Student: What is the target?

Tutor: A bacterial reductase of the EthD family, possibly just one domain of it. The site spans two helical stretches, neighbouring loops and a strand.

Student: The binder is a nanobody, with residues numbered sequentially along each chain. These are the sequences.

Target: MFKVIGIIKRPLGMDFDAFKTWWLTEHAPKVKQWPGLVKYTINLCTTPDQPFDGVAEVWFETRAAMDAVFDTPQGQYARAGATATASSLVILLSEEHPIVT

Starting binder: QVQLVETGGGLVQAGGSLRLSCAASGRTDNIVQTAWFRQAPGTEREFVALIIFDGFTYYADSVKGRFVISRDNDKNMAYLQMNSLKSEDTAIYYCGAKVASPGLFYVFSEGSIYWGQGTQVTVSS

The predicted pose of the binder on its target:
């Protein structure tokens, strides 16, 4: 399968719990609207002093669906929200290789 | 390529109100976040409030319920309405704007953050 990975650090002045709430209640509903989305997981960091606060993973069945998502209105809207909020943002377009199932 | 100018600071009695304005000029169409910070003498710069382009707002606990951030995109203005002012609100208030860069898929450093010169707010008892 193919995966959009979003790696995010919260904005200056926002505490972690507020950022968690924003991500789960404000941002995630936008990502849920992405065409071709099969699965969606948000991974929040459990310890302080990590370079980022969390990692979003969005699964797609095909590379073509993954590669096109940011050309859709829904993909653009969610990316703009993440870009506006994050102090740091990394987006990876990736192919998943399960090692242990 | 964004310039910010704060206005509306001044002297006010405790319990009073002020409205700060932040005028943006230059390449303002890429502003995705505006924020207010403040700094009192002998302290670090402290977060006050932010607003992002989709209307989401967030406030520091010390000002929540008393301050309201807003913006007017047509005028390239952001505002901080400060109500029920306390002596501990005395500080220089700075506005900041985050400008989005064209998207990179694999690496993103934050776009440029631009700061104004600040405006003094003094709350007398």
């Amino acid at each position: 399968m193919f995966k959009v990975i979003g790696i995010i650090k919260r904005p200056l002045g926002m505490d972690f719990d507020a950022f968690k709430t924003w991500w789960l209640t404000e941002h995630a509903p936008k990502v849920k609207q992405w065409p071709g989305l099969v699965k969606y997981t948000i991974n929040l960091c459990t310890t302080p002093d990590q370079p980022f606060d969390g990692v979003a993973e969005v699964w797609f069945e095909t590379r073509a669906a993954m590669d096109a998502v940011f050309d859709t209105p829904q993909g653009q809207y969610a990316r703009a929200g993440a870009t506006a909020t994050a102090s740091s943002l990394v987006i990876l377009l990736s192919e998943e290789h399960p090692i242990v199932t | 390529q964004v310039q910010l100018v704060e206005t509306g600071g001044g002297l006010v009695q405790a319990g009073g109100s002020l409205r700060l304005s932040c005028a943006a000029s230059g390449r303002t169409d890429n502003i995705v976040q505006t924020a207010w910070f403040r700094q009192a003498p002998g302290t670090e710069r402290e977060f006050v409030a932010l607003i992002i382009f989709d209307g989401f707002t967030y406030y520091a606990d010390s000002v929540k319920g008393r301050f309201v951030i807003s913006r007017d995109n047509d005028k390239n203005m952001a505002y901080l309405q400060m109500n029920s002012l306390k002596s501990e609100d005395t500080a220089i208030y700075y506005c900041g704007a985050k400008v989005a860069s064209p998207g990179l898929f694999y690496v993103f450093s934050e776009g440029s953050i631009y700061w104004g010169q600040g405006t003094q707010v003094t709350v007398s008892s």

Tutor: All structures and binding outcomes here are computed, not measured. Each trial is compared with the reference, the best design so far.

Student: The first trial combines F53H and F108W. Binder F53, in CDR2, rests against target A80, G81 and A84, while F108, in CDR3, grazes target L89 and V90. Does the variant outperform the reference?

Tutor: No, it is predicted to underperform. No reliable binding pose emerges, and the effects of the two substitutions cannot be separated.

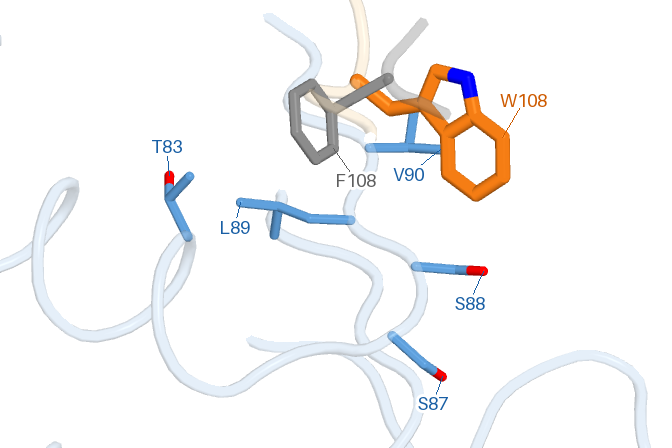
F108W near target T83, L89 and V90, with the old side chain gray, the new one orange and target residues blue. In every panel, a dashed line is a polar contact in that particular model; the description keeps to bonds found in a majority of the models.

Student: Y58R changes a CDR2 tyrosine that touches target M14 and A18 and hydrogen-bonds to D15. Tighter, looser or the same?

Tutor: Looser, by prediction, with no dependable pose. Arginine could in principle pair with target D15, but probably cannot replace the ring's flat nonpolar surface.

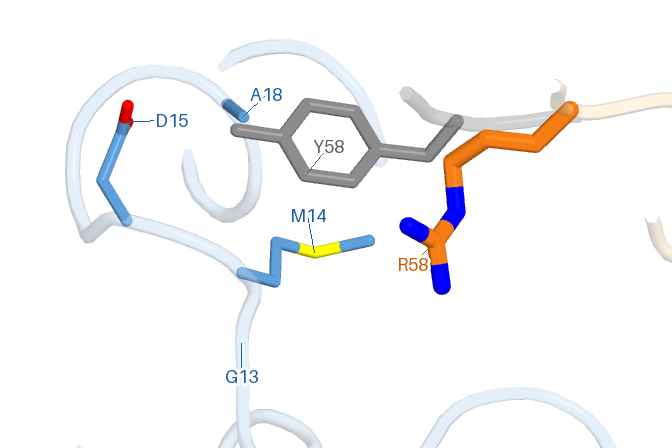
Y58R beside target M14, D15 and A18.

Student: I52M alters a CDR2 contact with target A84. How would you characterise the outcome?

Tutor: Predicted binding is essentially unchanged. Methionine reaches target T85 as well. Elsewhere, binder F105 gains contact with target I91, while binder L50 loses target P11, so the changes may cancel.

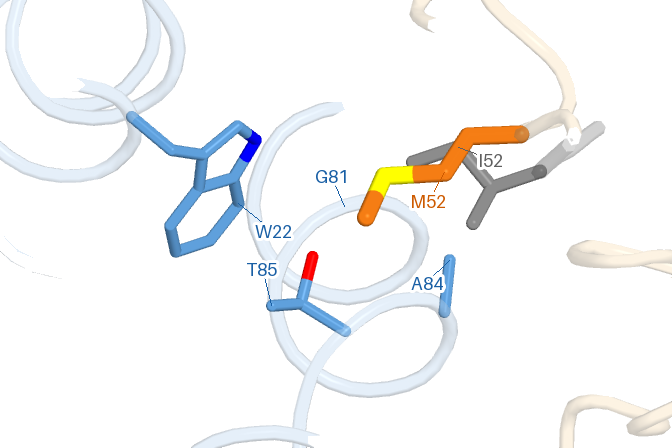
I52M near target A84 and T85.

Student: Binder F56, in CDR2, lies against target M14, W22 and E26. After F56N, is binding more or less avid?

Tutor: Much less avid, the model suggests, and the pose is uncertain. A small polar amide presumably cannot cover the methionine and tryptophan as a phenyl ring does.

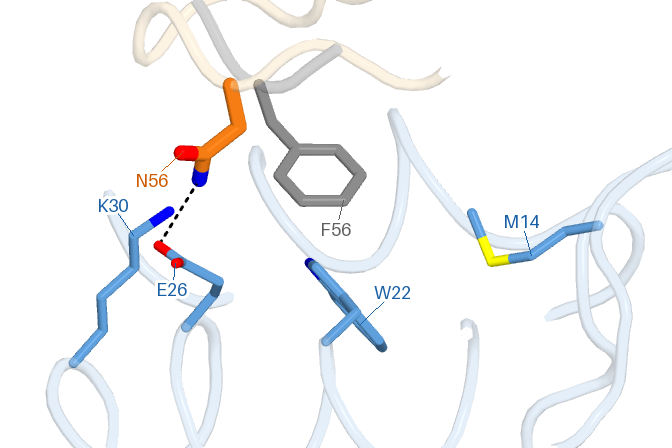
F56N near target M14, W22 and E26.

Student: Y58N comes with Y106L. Binder Y58 meets target M14, D15 and A18, and Y106, in CDR3, brushes target V90 and I91. Verdict?

Tutor: Strongly detrimental in the prediction, with no trustworthy pose. Losing the Y58 ring is a plausible cause, given Y58R, but Y106L may contribute.

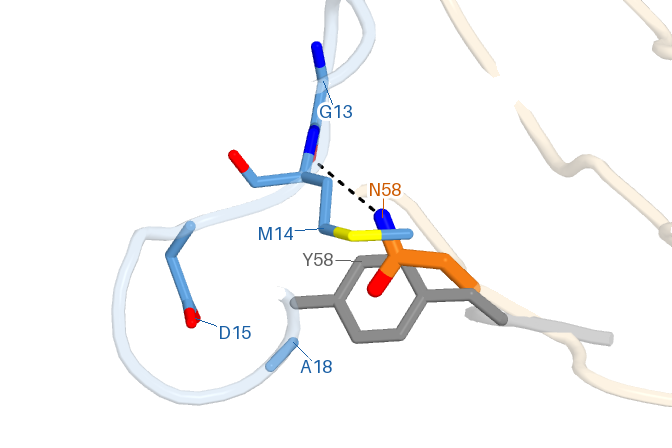
Y58N beside target M14, D15 and A18.

Student: L50F replaces a CDR2 leucine that touches target P11. Does it outperform the reference?

Tutor: Yes, by a wide predicted margin, and it becomes the reference. Phenylalanine keeps target P11 and also reaches M14. The larger ring probably fills space against this nonpolar loop.

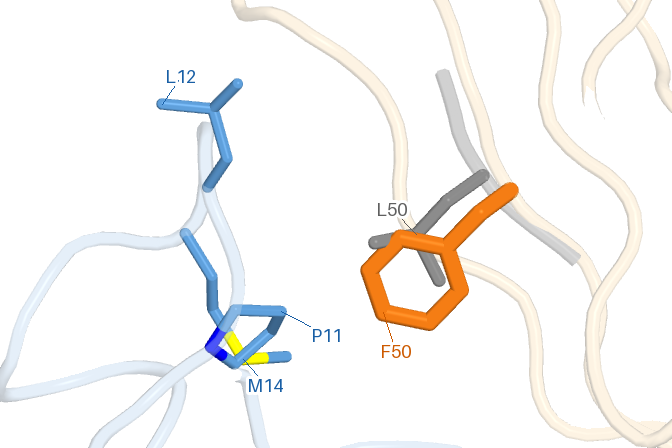
L50F against target P11, L12 and M14.

Student: In this reference, binder F53 covers target Y77, A80, G81 and A84. Is F53V tighter, looser or the same?

Tutor: Looser, as modelled. Valine only skims target A84. Alanine and glycine leave an exposed stretch of helix that a broad ring can cover, and valine seems too short.

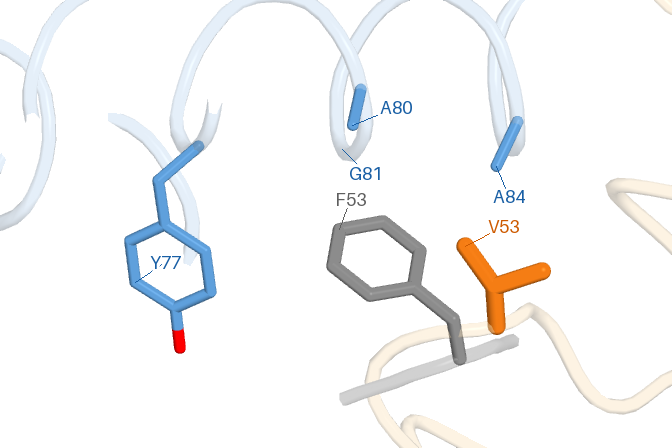
F53V facing target Y77, A80, G81 and A84.

Student: K98V replaces a CDR3 lysine that hydrogen-bonds to the backbone of target T83 and A86. How does binding fare?

Tutor: Predicted binding improves, so V98 joins F50 in the reference. Valine barely reaches target T83, though binder Q33 gains packing against target A84. The contacts hardly explain the gain; perhaps shielding lysine's charge from water cost more than its hydrogen bonds repaid.

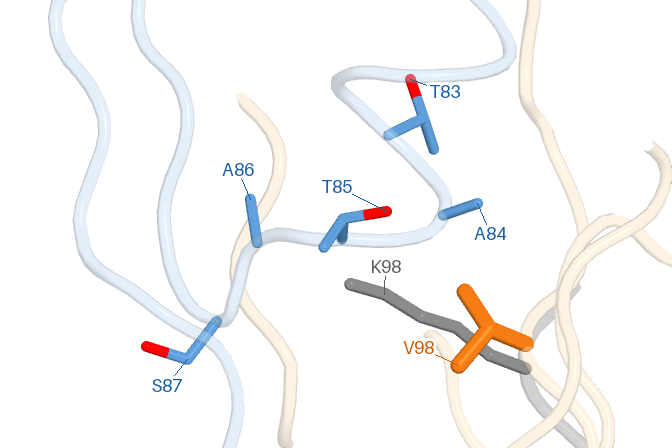
K98V near target T83, A84 and A86.

Student: Binder Q33, in CDR1, touches target A84 and hydrogen-bonds to its backbone. After Q33R, more or less avid?

Tutor: Apparently neither; computed binding looks unchanged, and the reference stays. Arginine keeps those contacts and adds a hydrogen bond to the backbone of target A86. Binder F108 and E110 also gain target T83 and S87, respectively. Extra contacts need not bring a net benefit.

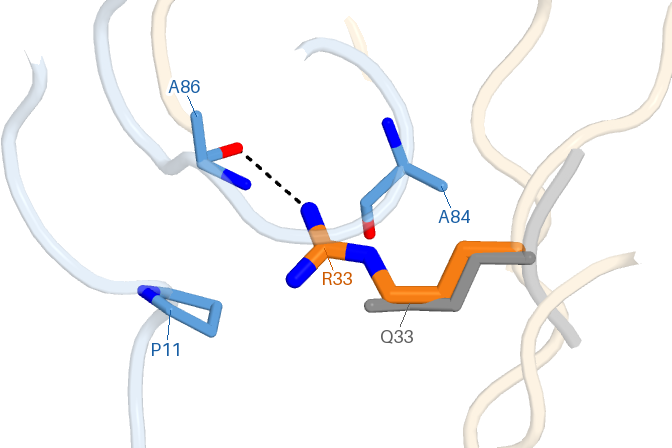
Q33R near target P11, A84 and A86.

Student: Now Q33R is paired with A100L. Binder Q33 meets target A84 as before, and A100, in CDR3, just grazes target T83. Verdict?

Tutor: Beneficial, by prediction, and both are carried forward. Binder R33 again bonds to the backbone of target A84 and A86, while L100 settles against target R79, A80 and T83. Since Q33R alone is neutral, leucine's wider coverage of the helix probably supplies the gain, though the two may cooperate.

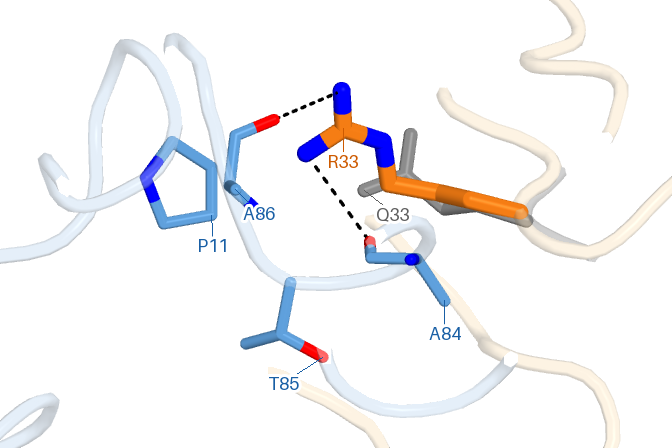
Q33R near target A84, T85 and A86.

Student: F56E and L100R come together. Binder F56 contacts target M14, W22 and E26, and L100 contacts target R79, A80 and T83. Does this outperform the reference?

Tutor: No, it is predicted to underperform badly, and no pose is convincing. Each substitution could put like charges together, binder E56 near target E26 and binder R100 near target R79. Either or both may be responsible.

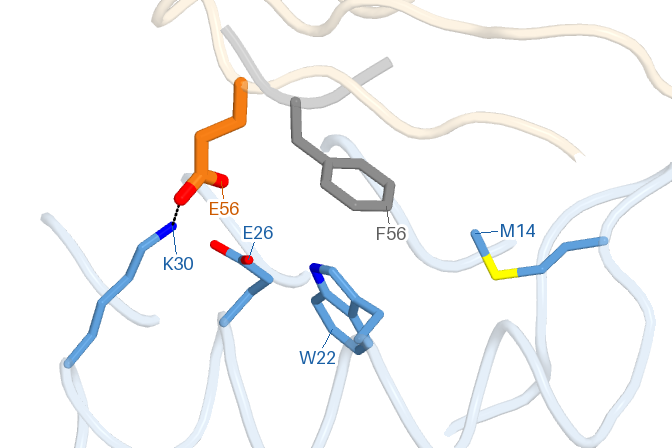
F56E near target M14, W22, E26 and K30.

Student: Binder F108 now leans on target T83 and L89, with a backbone-to-backbone hydrogen bond to L89. Is F108P tighter, looser or the same?

Tutor: About the same in the model, so F108 stays. Proline has no backbone NH to donate, and it retains only a faint touch on target S87. The contacts do not explain this tolerance, which suggests the ring and its bond are dispensable here.

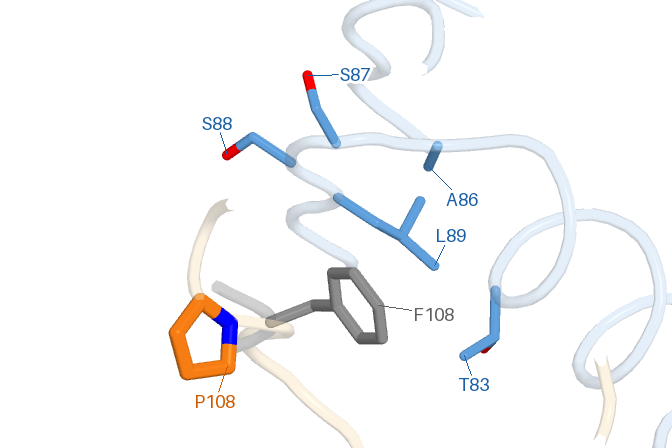
F108P near target T83, S87 and L89.

Student: Next are I52V and V98H. Binder I52 touches target A84, and V98 is marginally in contact with target T83. What happens to binding?

Tutor: It is predicted to be greatly impaired. Binder V52 still meets target A84 and H98 presses on target T83, but binder L100 loses target R79. Histidine might crowd CDR3, or valine might leave a gap; this pair cannot tell us which.

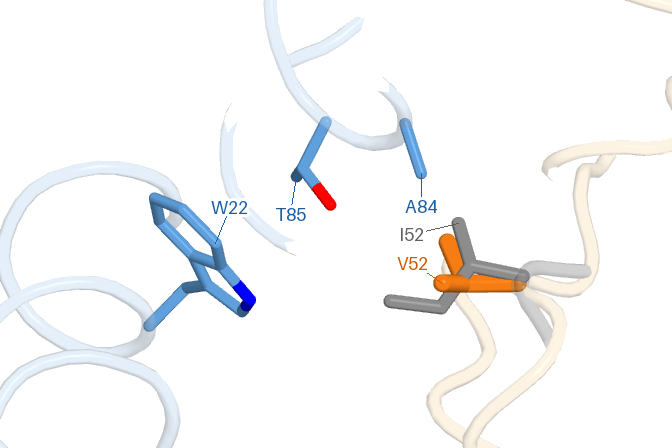
I52V near target W22, A84 and T85.

Student: Binder R33 touches target A84 and bonds to the backbone of A84 and A86. After R33I, more or less avid?

Tutor: Far less avid, the prediction suggests. Isoleucine still touches target A84 but cannot make those hydrogen bonds, and binder F53 loses target A84. Glutamine and arginine both serve here, so a hydrogen-bond donor seems to matter more than charge.

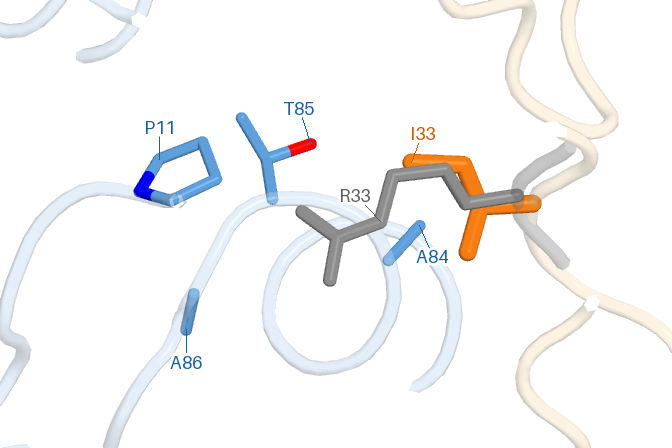
R33I near target A84, T85 and A86.

Student: F53L changes the ring lying over target Y77, A80, G81 and A84. Verdict?

Tutor: Strongly detrimental, as computed. Leucine keeps only target A80, and binder R33 loses its packing against target A84. Taken with F53V, this suggests that hydrophobicity is insufficient without the ring's breadth.

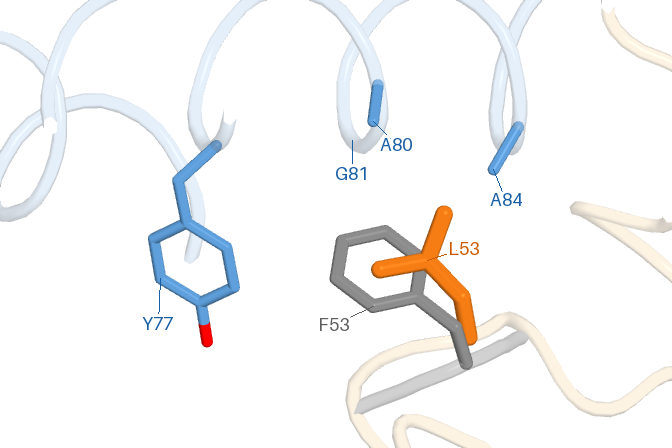
F53L facing target Y77, A80, G81 and A84.

Student: Binder Y106 lightly brushes target L89, V90 and I91. Does Y106V outperform the reference?

Tutor: No, they are predicted to perform alike, and Y106 stays. Valine skims target L89 and V90, while the backbone of binder G103 gains a hydrogen bond to target R79. The tyrosine seems to contribute little.

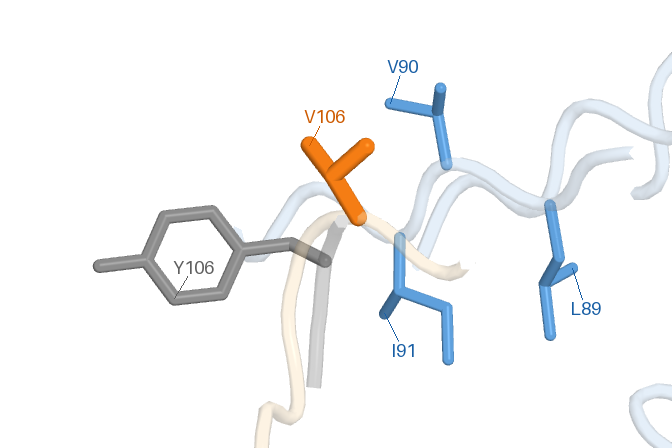
Y106V beside target L89, V90 and I91.

Student: L100Y comes with F108Y. Binder L100 rests on target R79, A80 and T83, while F108 meets target T83 and L89 and bonds to the L89 backbone. Tighter, looser or the same?

Tutor: The same, by prediction, so neither is kept. Binder Y100 preserves leucine's contacts and adds hydrogen bonds to target Q76 and R79. Binder Y108 keeps target T83 and the backbone bond, but its packing shifts from L89 to A86. The added bonds may merely replace ones to water.

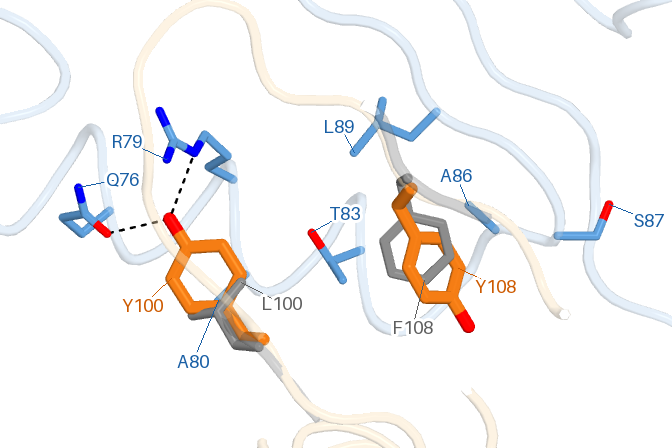
L100Y and F108Y near target Q76, R79, T83, A86 and L89.

Student: Which design is best overall?

Tutor: The one carrying Q33R, L50F, K98V and A100L. It is predicted to bind far better than the start, with a confidently modelled interface.

Final binder: QVQLVETGGGLVQAGGSLRLSCAASGRTDNIVRTAWFRQAPGTEREFVAFIIFDGFTYYADSVKGRFVISRDNDKNMAYLQMNSLKSEDTAIYYCGAVVLSPGLFYVFSEGSIYWGQGTQVTVSS

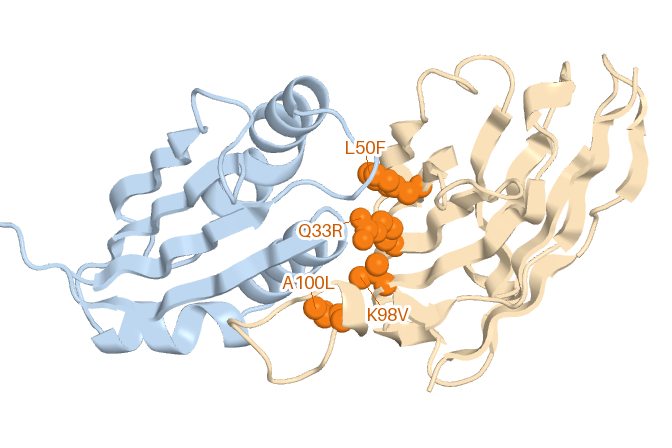
The whole final complex, with the target pale blue, the binder pale orange and side chains that differ from the start as orange spheres.

Student: So what does this target want from a binder?

Tutor: The predictions favor aromatic rings in CDR2: F50 against target P11 and M14, F53 over the helix from target Y77 to A84, F56 against target M14 and W22, and Y58 beside target M14, D15 and A18. They also favor a donor at binder 33 for the backbone around target A84, valine over lysine at 98, and probably a sizeable uncharged side chain at 100 against target R79, A80 and T83.

Binder 106 and 108 look more forgiving, and 52 accepts methionine. The salt bridge from binder D54 to target K30 and the framework contacts of F37 and F47 with the target's L12 loop are present at both start and finish, but remain untested. The predictions argue against trading the CDR2 rings for smaller or charged side chains, or removing the donor at 33.